The target is a putative pre-16S rRNA nuclease from Bacteroidota.

Target sequence: MGRVLALDIGQKRIGVAVTDPEGIIATGLDTLGVDALFPFLDAYFKEEKIDRIVVGWPVTMRNQPSDAVRYIQPIVKKLRVRYPDIPLEQVDERFTSSLAHRTMLEGGVPLKKRQDKALADRISAVIILQSWMEKKKFERER

Starting minibinder: DEERRRIREKYRREFSINIDPLEFFVAVKNRGDERLRDKLTTPENAEEAYISVMVEYELERESQ

The predicted pose of the binder on its target:
């Protein structure tokens, strides 16, 4: 598996994570304003081959899409049109924001940095990517 | 040896360009690959832990 890119699409900001070129380890890449997404991806995809885009898809506790999907869905449609040769998968995310916060707390991140929304967004994107990687590992083992 | 050193340089560069050691440590500490969690004990050893795991993976893959 080559490099995989994950997006945590928010209303104002987008957290970005990628794997190494072999698709083994997920790391945070950037936090973008929503308007910067496509310029960023255009430039990044010129320099790096991406095998797959993964998008967090917020759902409720009843496994139904949240209201956030209304602003995520148009962006996903644009991603599919602009990069038709790159497969795009949706990953149901629950508790990603609280898990990002918990992850920072457990890792000993100082309070001031835990309030850094850009850092939280990057960690959320990593969590999304890690969840997808774990799902793919489980599917291969069946 | 020469192949191991080449792979190490590849991933040293990958880490230095894209990855913040503290952020990496925090994100991976309890969620990442098992080999990575075993090696990654502080933010200060993040780069070596990353390189080590990627070297092991590539060498295992090439031997198959």
């Amino acid at each position: 598996m080559g490099r995989v890119l994950a997006l945590d699409i928010g209303q104002k900001r987008i957290g970005v994570a990628v794997t190494d070129p072999e698709g083994i380890i997920a790391t945070g890449l950037d936090t973008l304003g929503v308007d910067a997404l496509f310029p960023f991806l255009d430039a990044y995809f010129k320099e790096e081959k991406i095998d797959r885009i993964v998008v967090g898809w917020p759902v409720t506790m009843r496994n139904q899409p949240s209201d956030a999907v209304r602003y995520i869905q148009p962006i996903v449609k644009k991603l599919r049109v602009r990069y038709p040769d790159i497969p795009l998968e949706q990953v149901d995310e629950r508790f990603t924001s609280s898990l990002a916060h918990r992850t920072m707390l457990e890792g000993g991140v100082p309070l001031k940095k835990r309030q850094d929304k850009a850092l939280a967004d990057r960690i959320s994107a990593v969590i999304i990517l890690q969840s997808w990687m774990e799902k793919k590992k489980f599917e291969r083992e069946r | 040896d020469e192949e191991r050193r080449r792979i190490r340089e590849k991933y040293r560069r990958e880490f230095s360009i894209n990855i913040d050691p503290l952020e990496f440590f925090v994100a991976v500490k309890n969620r990442g690959d098992e080999r990575l969690r075993d090696k990654l004990t502080t933010p200060e050893n993040a780069e070596e832990a990353y390189i080590s795991v990627m070297v092991e993976y590539e060498l295992e893959r090439e031997s198959q």

Every structure and binding effect described here is a computational prediction, not a measurement.

The first variant carries the binder mutations E14V, E23K and F25N, and its predicted affinity turns out far lower than that of the starting design, which serves as the reference. In the reference, binder E14 and E23 form salt bridges with target R3 and R122 respectively, while binder F25 only grazes target G107. The variant cannot be placed reliably on the target. Removing both acids and putting a lysine opposite an arginine plausibly spoils the charge match, though no single mutation can be blamed.

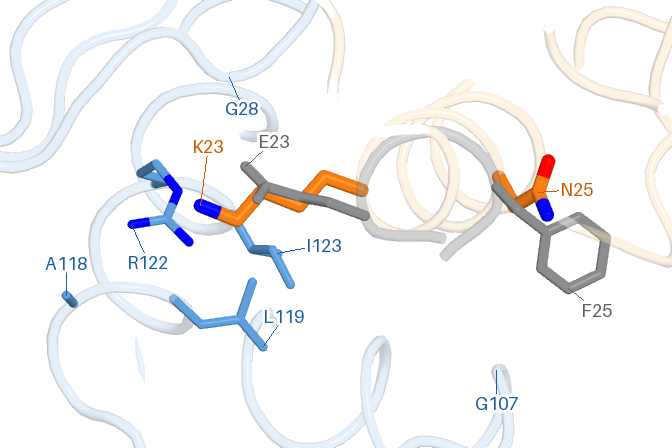
E23K and F25N overlaid on the reference pose near target G107, L119 and R122, with old side chains gray, new ones orange and target residues blue. In every panel, a dashed line is a polar contact in that particular model; the description keeps to bonds found in a majority of the models.

The variant with E14I, F24L and L36V is predicted to bind far less tightly than the reference. Binder F24 normally rests against target I25 and T27, and binder L36 also meets that isoleucine. No dependable complex emerges after the changes. Smaller side chains may leave this hydrophobic patch poorly covered, and isoleucine cannot replace the salt bridge to target R3.

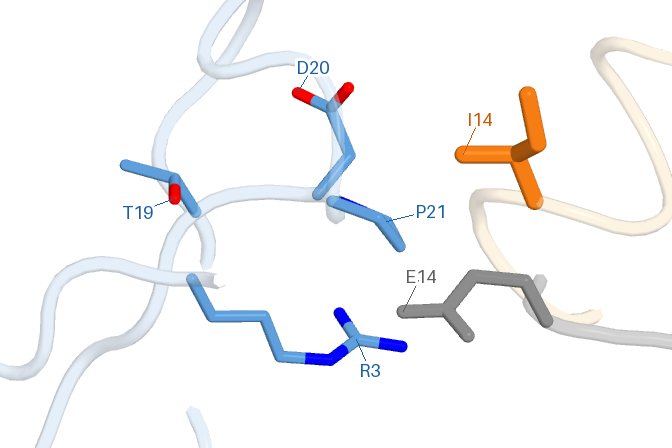
E14I beside target R3, T19, D20 and P21.

For E23W, Y50R and Y57E, the predicted consequence for complex formation is a large loss. The reference's Y50 and Y57 lie against target I25 and I24 respectively, whereas the variant's position is uncertain. It probably mismatches both regions, offering charges to the two isoleucines and a neutral ring to target R122.

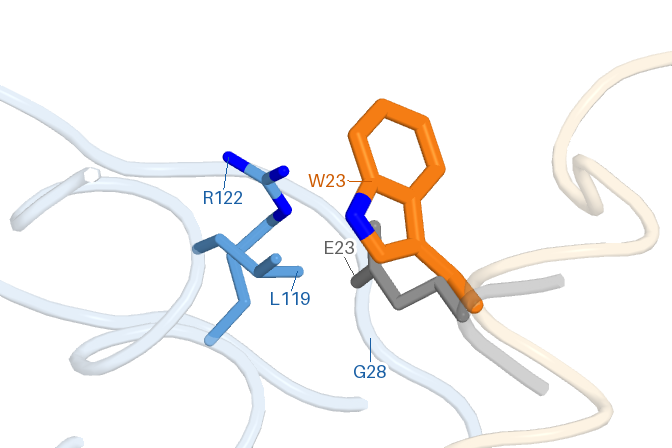
E23W overlaid on the reference pose, with target G28, L119 and R122.

Computed affinity following E23L, V26R and N30S is far lower. In the reference, binder V26 sits among target T103, M104, G107 and V109, and binder N30 just brushes target E106. The variant has no trustworthy binding mode. A long, charged arginine may fit badly in the valine's niche, while leucine gives up the pairing with target R122.

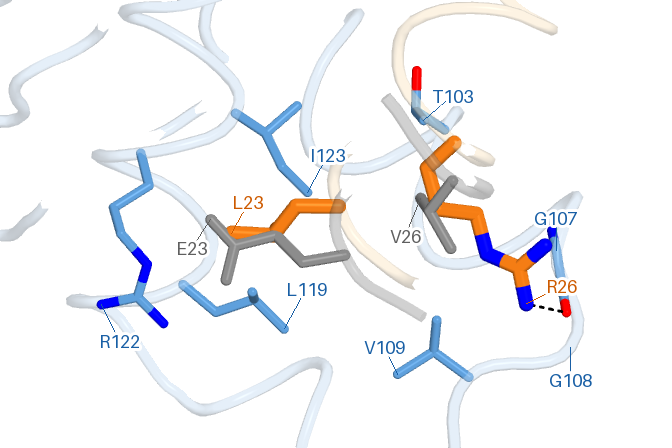
V26R and E23L with target T103, G107, V109, L119 and R122.

The A27R, R31G and R61L variant is expected to bind much less tightly than the reference. Before mutation, binder A27 lies against target V126 and makes a backbone hydrogen bond to target Q130. Binder R31 contacts target I127 and Q130, and binder R61 pairs with target E22. With no reliable structure for the variant, crowding by arginine in the alanine's place is only one possible explanation.

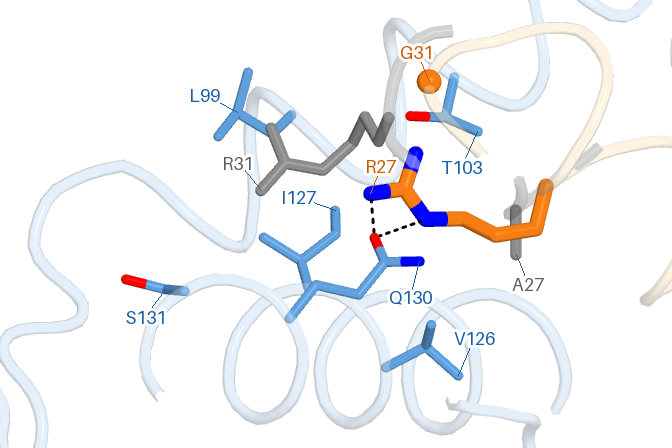
A27R and R31G with target T103, V126, I127 and Q130.

Combining Y50N, E58K and R61K brings a large predicted loss in complex formation. Binder E58 sits near the like-charged target E22, so a lysine might seem helpful there, and R61K keeps a positive charge. Yet the variant finds no convincing placement. Losing the tyrosine ring from target I25 may outweigh any electrostatic benefit, but the effects cannot be separated.

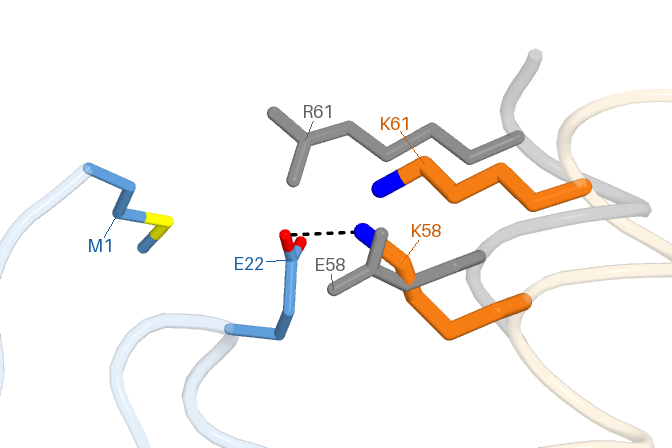
E58K and R61K beside target M1 and E22.

Predicted affinity after K29M, R31S and M54E comes out far lower. Binder K29 only skims target E106 and G107, and binder R31 hydrogen-bonds to target Q130, while binder M54 nestles among target D20, E22, I24 and I25. The new contacts cannot be assigned. M54E is a reasonable suspect, since it would put a negative charge beside two acids and against hydrophobic side chains.

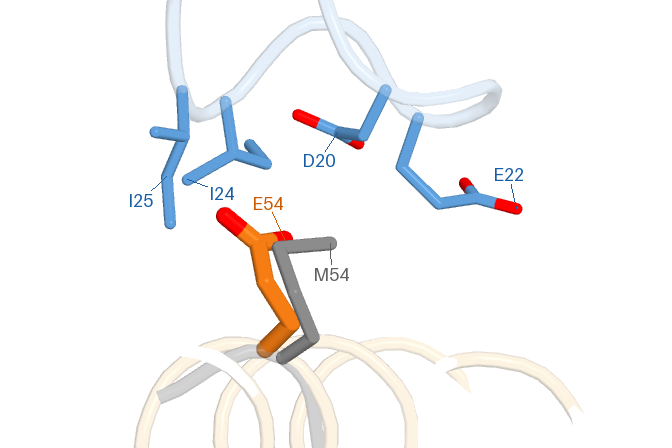
M54E overlaid on the reference pose, with target D20, E22, I24 and I25.

The A27S, R31S and G32H variant is predicted to bind more tightly than the reference. Binder S27 keeps the alanine's packing against target V126 and its backbone hydrogen bond to target Q130. Binder S31 gives up the arginine's packing and hydrogen bond, retaining only a glancing contact with Q130, while binder H32 reaches target E134. Nearby, binder N30 now meets target I127 and hydrogen-bonds to Q130, and binder K29 settles against target G107. These additions may more than repay the lost arginine, though the credit belongs to the set. All three mutations carry forward in the new reference.

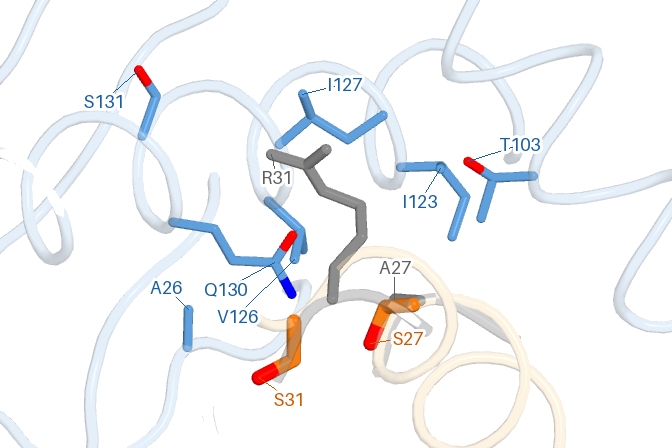
A27S and R31S with target I123, V126, I127 and Q130.

With S27R, H32G and R61L, the computed effect on complex formation is a large loss. In the reference, binder S27 touches target V126 and binder H32 touches target E134. Binder R61 now lies against target I24 and hydrogen-bonds to the backbone of target E22. The variant yields no credible complex. Arginine may again be too large at binder position 27, but it again arrives together with R61L.

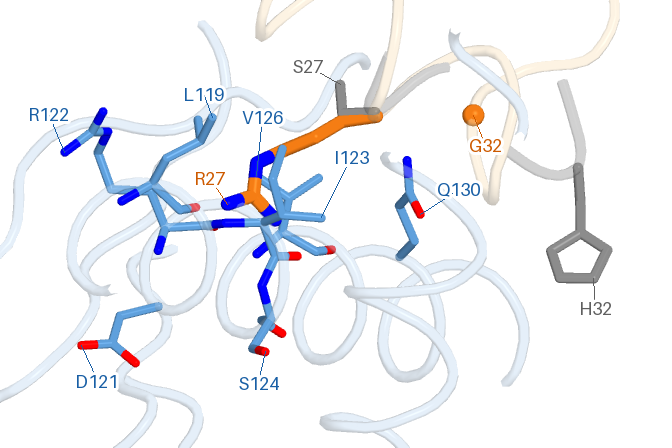
S27R and H32G overlaid on the reference pose, with target R122, I123, V126 and Q130.

Modelled affinity following E23T, F24Q and Y50V is much lower. The mutations remove the acid facing target R122 and the aromatic rings that binder F24 and Y50 lay against target I25. How the variant would dock is unresolved, but weaker charge pairing and thinner hydrophobic cover could both contribute.

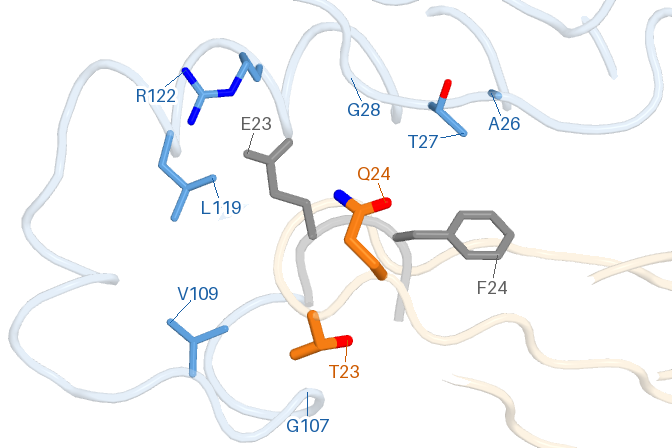
E23T and F24Q with target A26, T27, G28, L119 and R122.

The Y11D and E23I variant is computed to bind far more weakly than the reference. Binder Y11 lies at the fringe of target D20, P21 and E22, while binder E23 contacts target L119 and R122. No well-defined arrangement replaces these contacts. Isoleucine cannot form the salt bridge, and aspartate may be repelled by the acidic target loop.

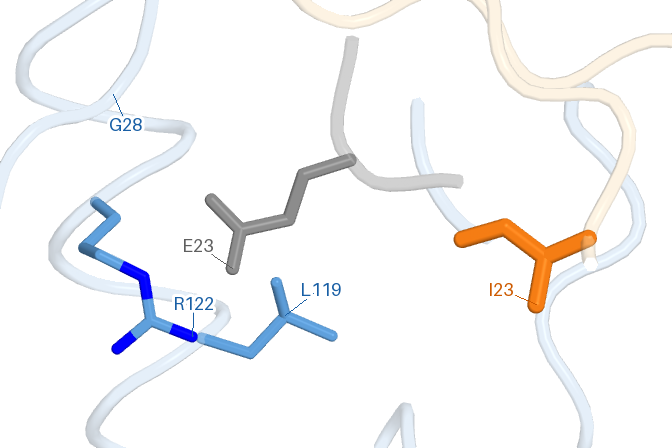
E23I overlaid on the reference pose, with target G28, L119 and R122.

For E23Q with M54T, the predicted result for complex formation is a loss. Binder Q23 still lies against target L119 and R122, and hydrogen-bonds to R122 and the backbone of target G28, but the salt bridge is gone. Binder T54 keeps target I24 and I25 while losing target D20 and E22. Elsewhere, binder Y11 gains packing with target D20, and binder E58 loses it with target E22. Neutral hydrogen bonds may be a poor substitute for the charge pair, threonine may be too short, or both.

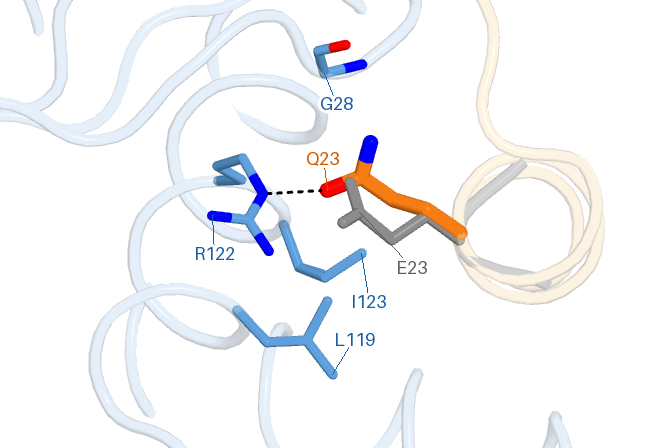
E23Q with target G28, L119, R122 and I123.

Predicted affinity following V26A and L36F turns out higher. Binder A26 keeps only target T103 from the valine's niche, and binder F36 meets target I25 as the leucine did. Binder L22 now reaches target V109, and binder N30 both touches and hydrogen-bonds to target T103. Packing is lost between binder E23, S27 and K29 and target R122, V126 and G107 respectively, although the E23 salt bridge survives. Alanine may let the second helix settle differently, and phenylalanine may cover the isoleucine better, but neither is tested alone. Both carry forward, and this variant becomes the reference.

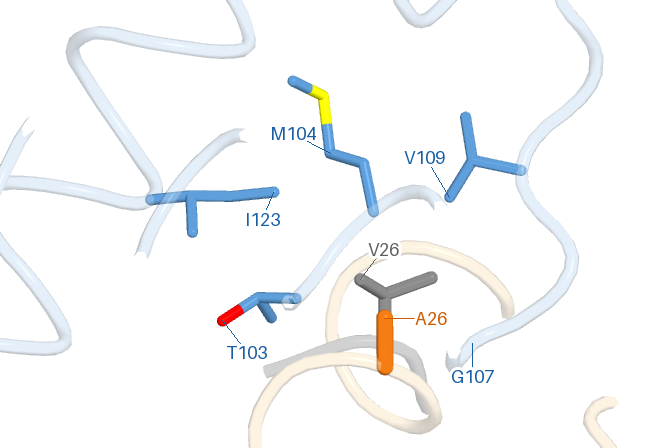
V26A with target T103, M104, G107 and V109.

The N18E and Y50R variant is predicted to bind far less tightly than the reference. Binder N18 lightly touches target G28 and L29, whereas E18 has no consistent partner. Binder R50 still lies against target I25. The variant even gains a salt bridge from binder D20 to target K113, and binder E23 and S27 regain their packing with target R122 and V126. The contacts therefore do not explain the drop. One possibility is the cost of holding a charge against a hydrophobic side chain.

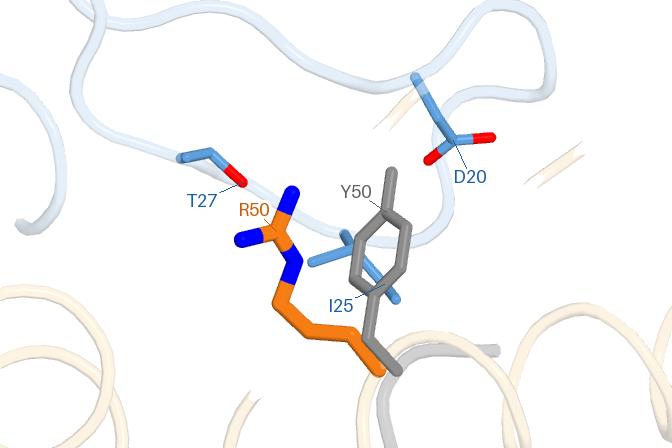
Y50R with target D20, I25 and T27.

Together, S27R, M54G and Y57L give a large computed loss in complex formation. In the reference, binder S27 makes its backbone hydrogen bond to target Q130, binder M54 spans target D20, E22, I24 and I25, and binder Y57 covers target E22 and I24. The variant cannot be positioned with any certainty. Glycine and leucine probably strip packing from this patch, while arginine may crowd the target helix.

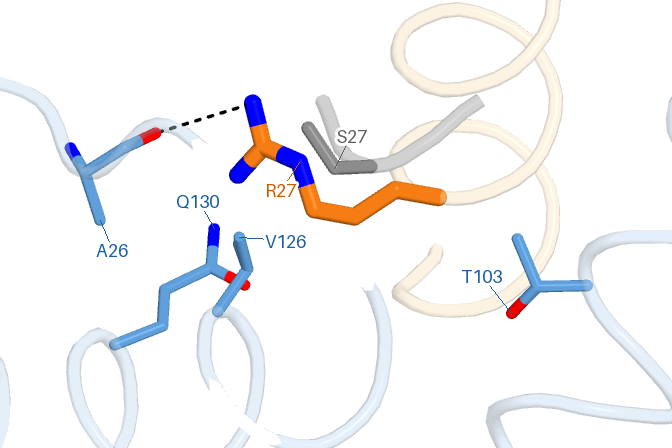
S27R with target A26, T103, V126 and Q130.

Expected affinity after E23R, S31L and R35A is far lower. Binder S31 has little contact to lose, but binder E23 pairs with target R122, and binder R35 hydrogen-bonds to the backbone of target I24. No reliable bound structure results. Facing one arginine with another is likely to be repulsive, and alanine has no side-chain donor for the hydrogen bond.

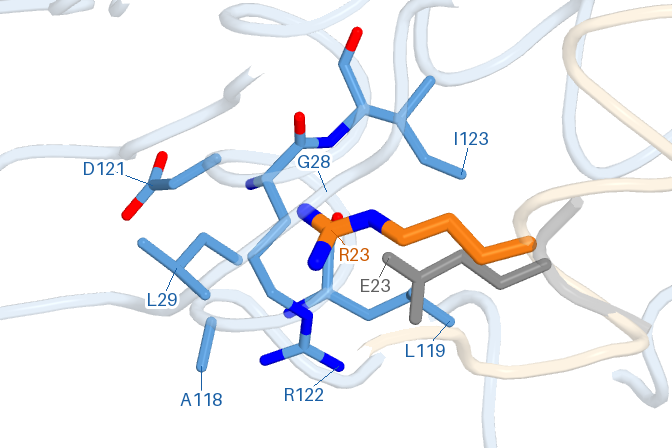
E23R overlaid on the reference pose, with target G28, L119, D121 and R122.

The best design overall carries V26A, A27S, R31S, G32H and L36F. Its interface is modelled with confidence, and it is predicted to bind more tightly than the starting design.

Final sequence: DEERRRIREKYRREFSINIDPLEFFASVKNSHDERFRDKLTTPENAEEAYISVMVEYELERESQ

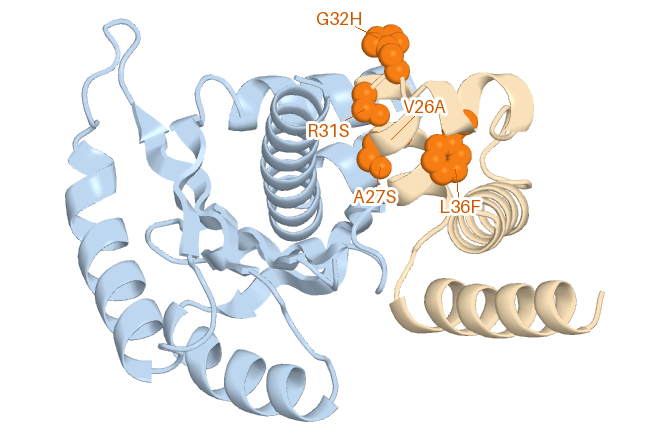
The final complex, with the target pale blue, the binder pale orange and side chains that differ from the start as orange spheres.

The predictions favor a binder that covers target I24 and I25 with substantial hydrophobic side chains. Binder F24, F36, Y50, V53 and M54 gather around target I25, while binder M54 and Y57 cover target I24. Every variant that shrinks one of these residues or makes it charged fares worse, although always in company with other mutations.

Around that patch, the predictions favor complementary charges: binder E14 opposite target R3, binder R61 opposite target E22, and binder E23 opposite target R122. No variant replacing E23 improves on its reference, even with the similar glutamine. Binder R35 adds a hydrogen bond to the backbone of target I24. Binder E58 remains close to the like-charged target E22, and the value of changing it alone is unknown.

Along the binder's second helix, the predictions favor small residues: alanine at position 26 against target T103, and serine at positions 27 and 31 near target Q130. In that arrangement, binder L22, F25, K29 and N30 engage target V109, G107, E106 and T103 respectively. Binder H32 belongs to a favorable set, but its own contribution is unclear. The combinations to avoid include those with arginine at binder position 26 or 27, those lacking the acid at position 23, and those that put charged or undersized side chains against target I24 and I25.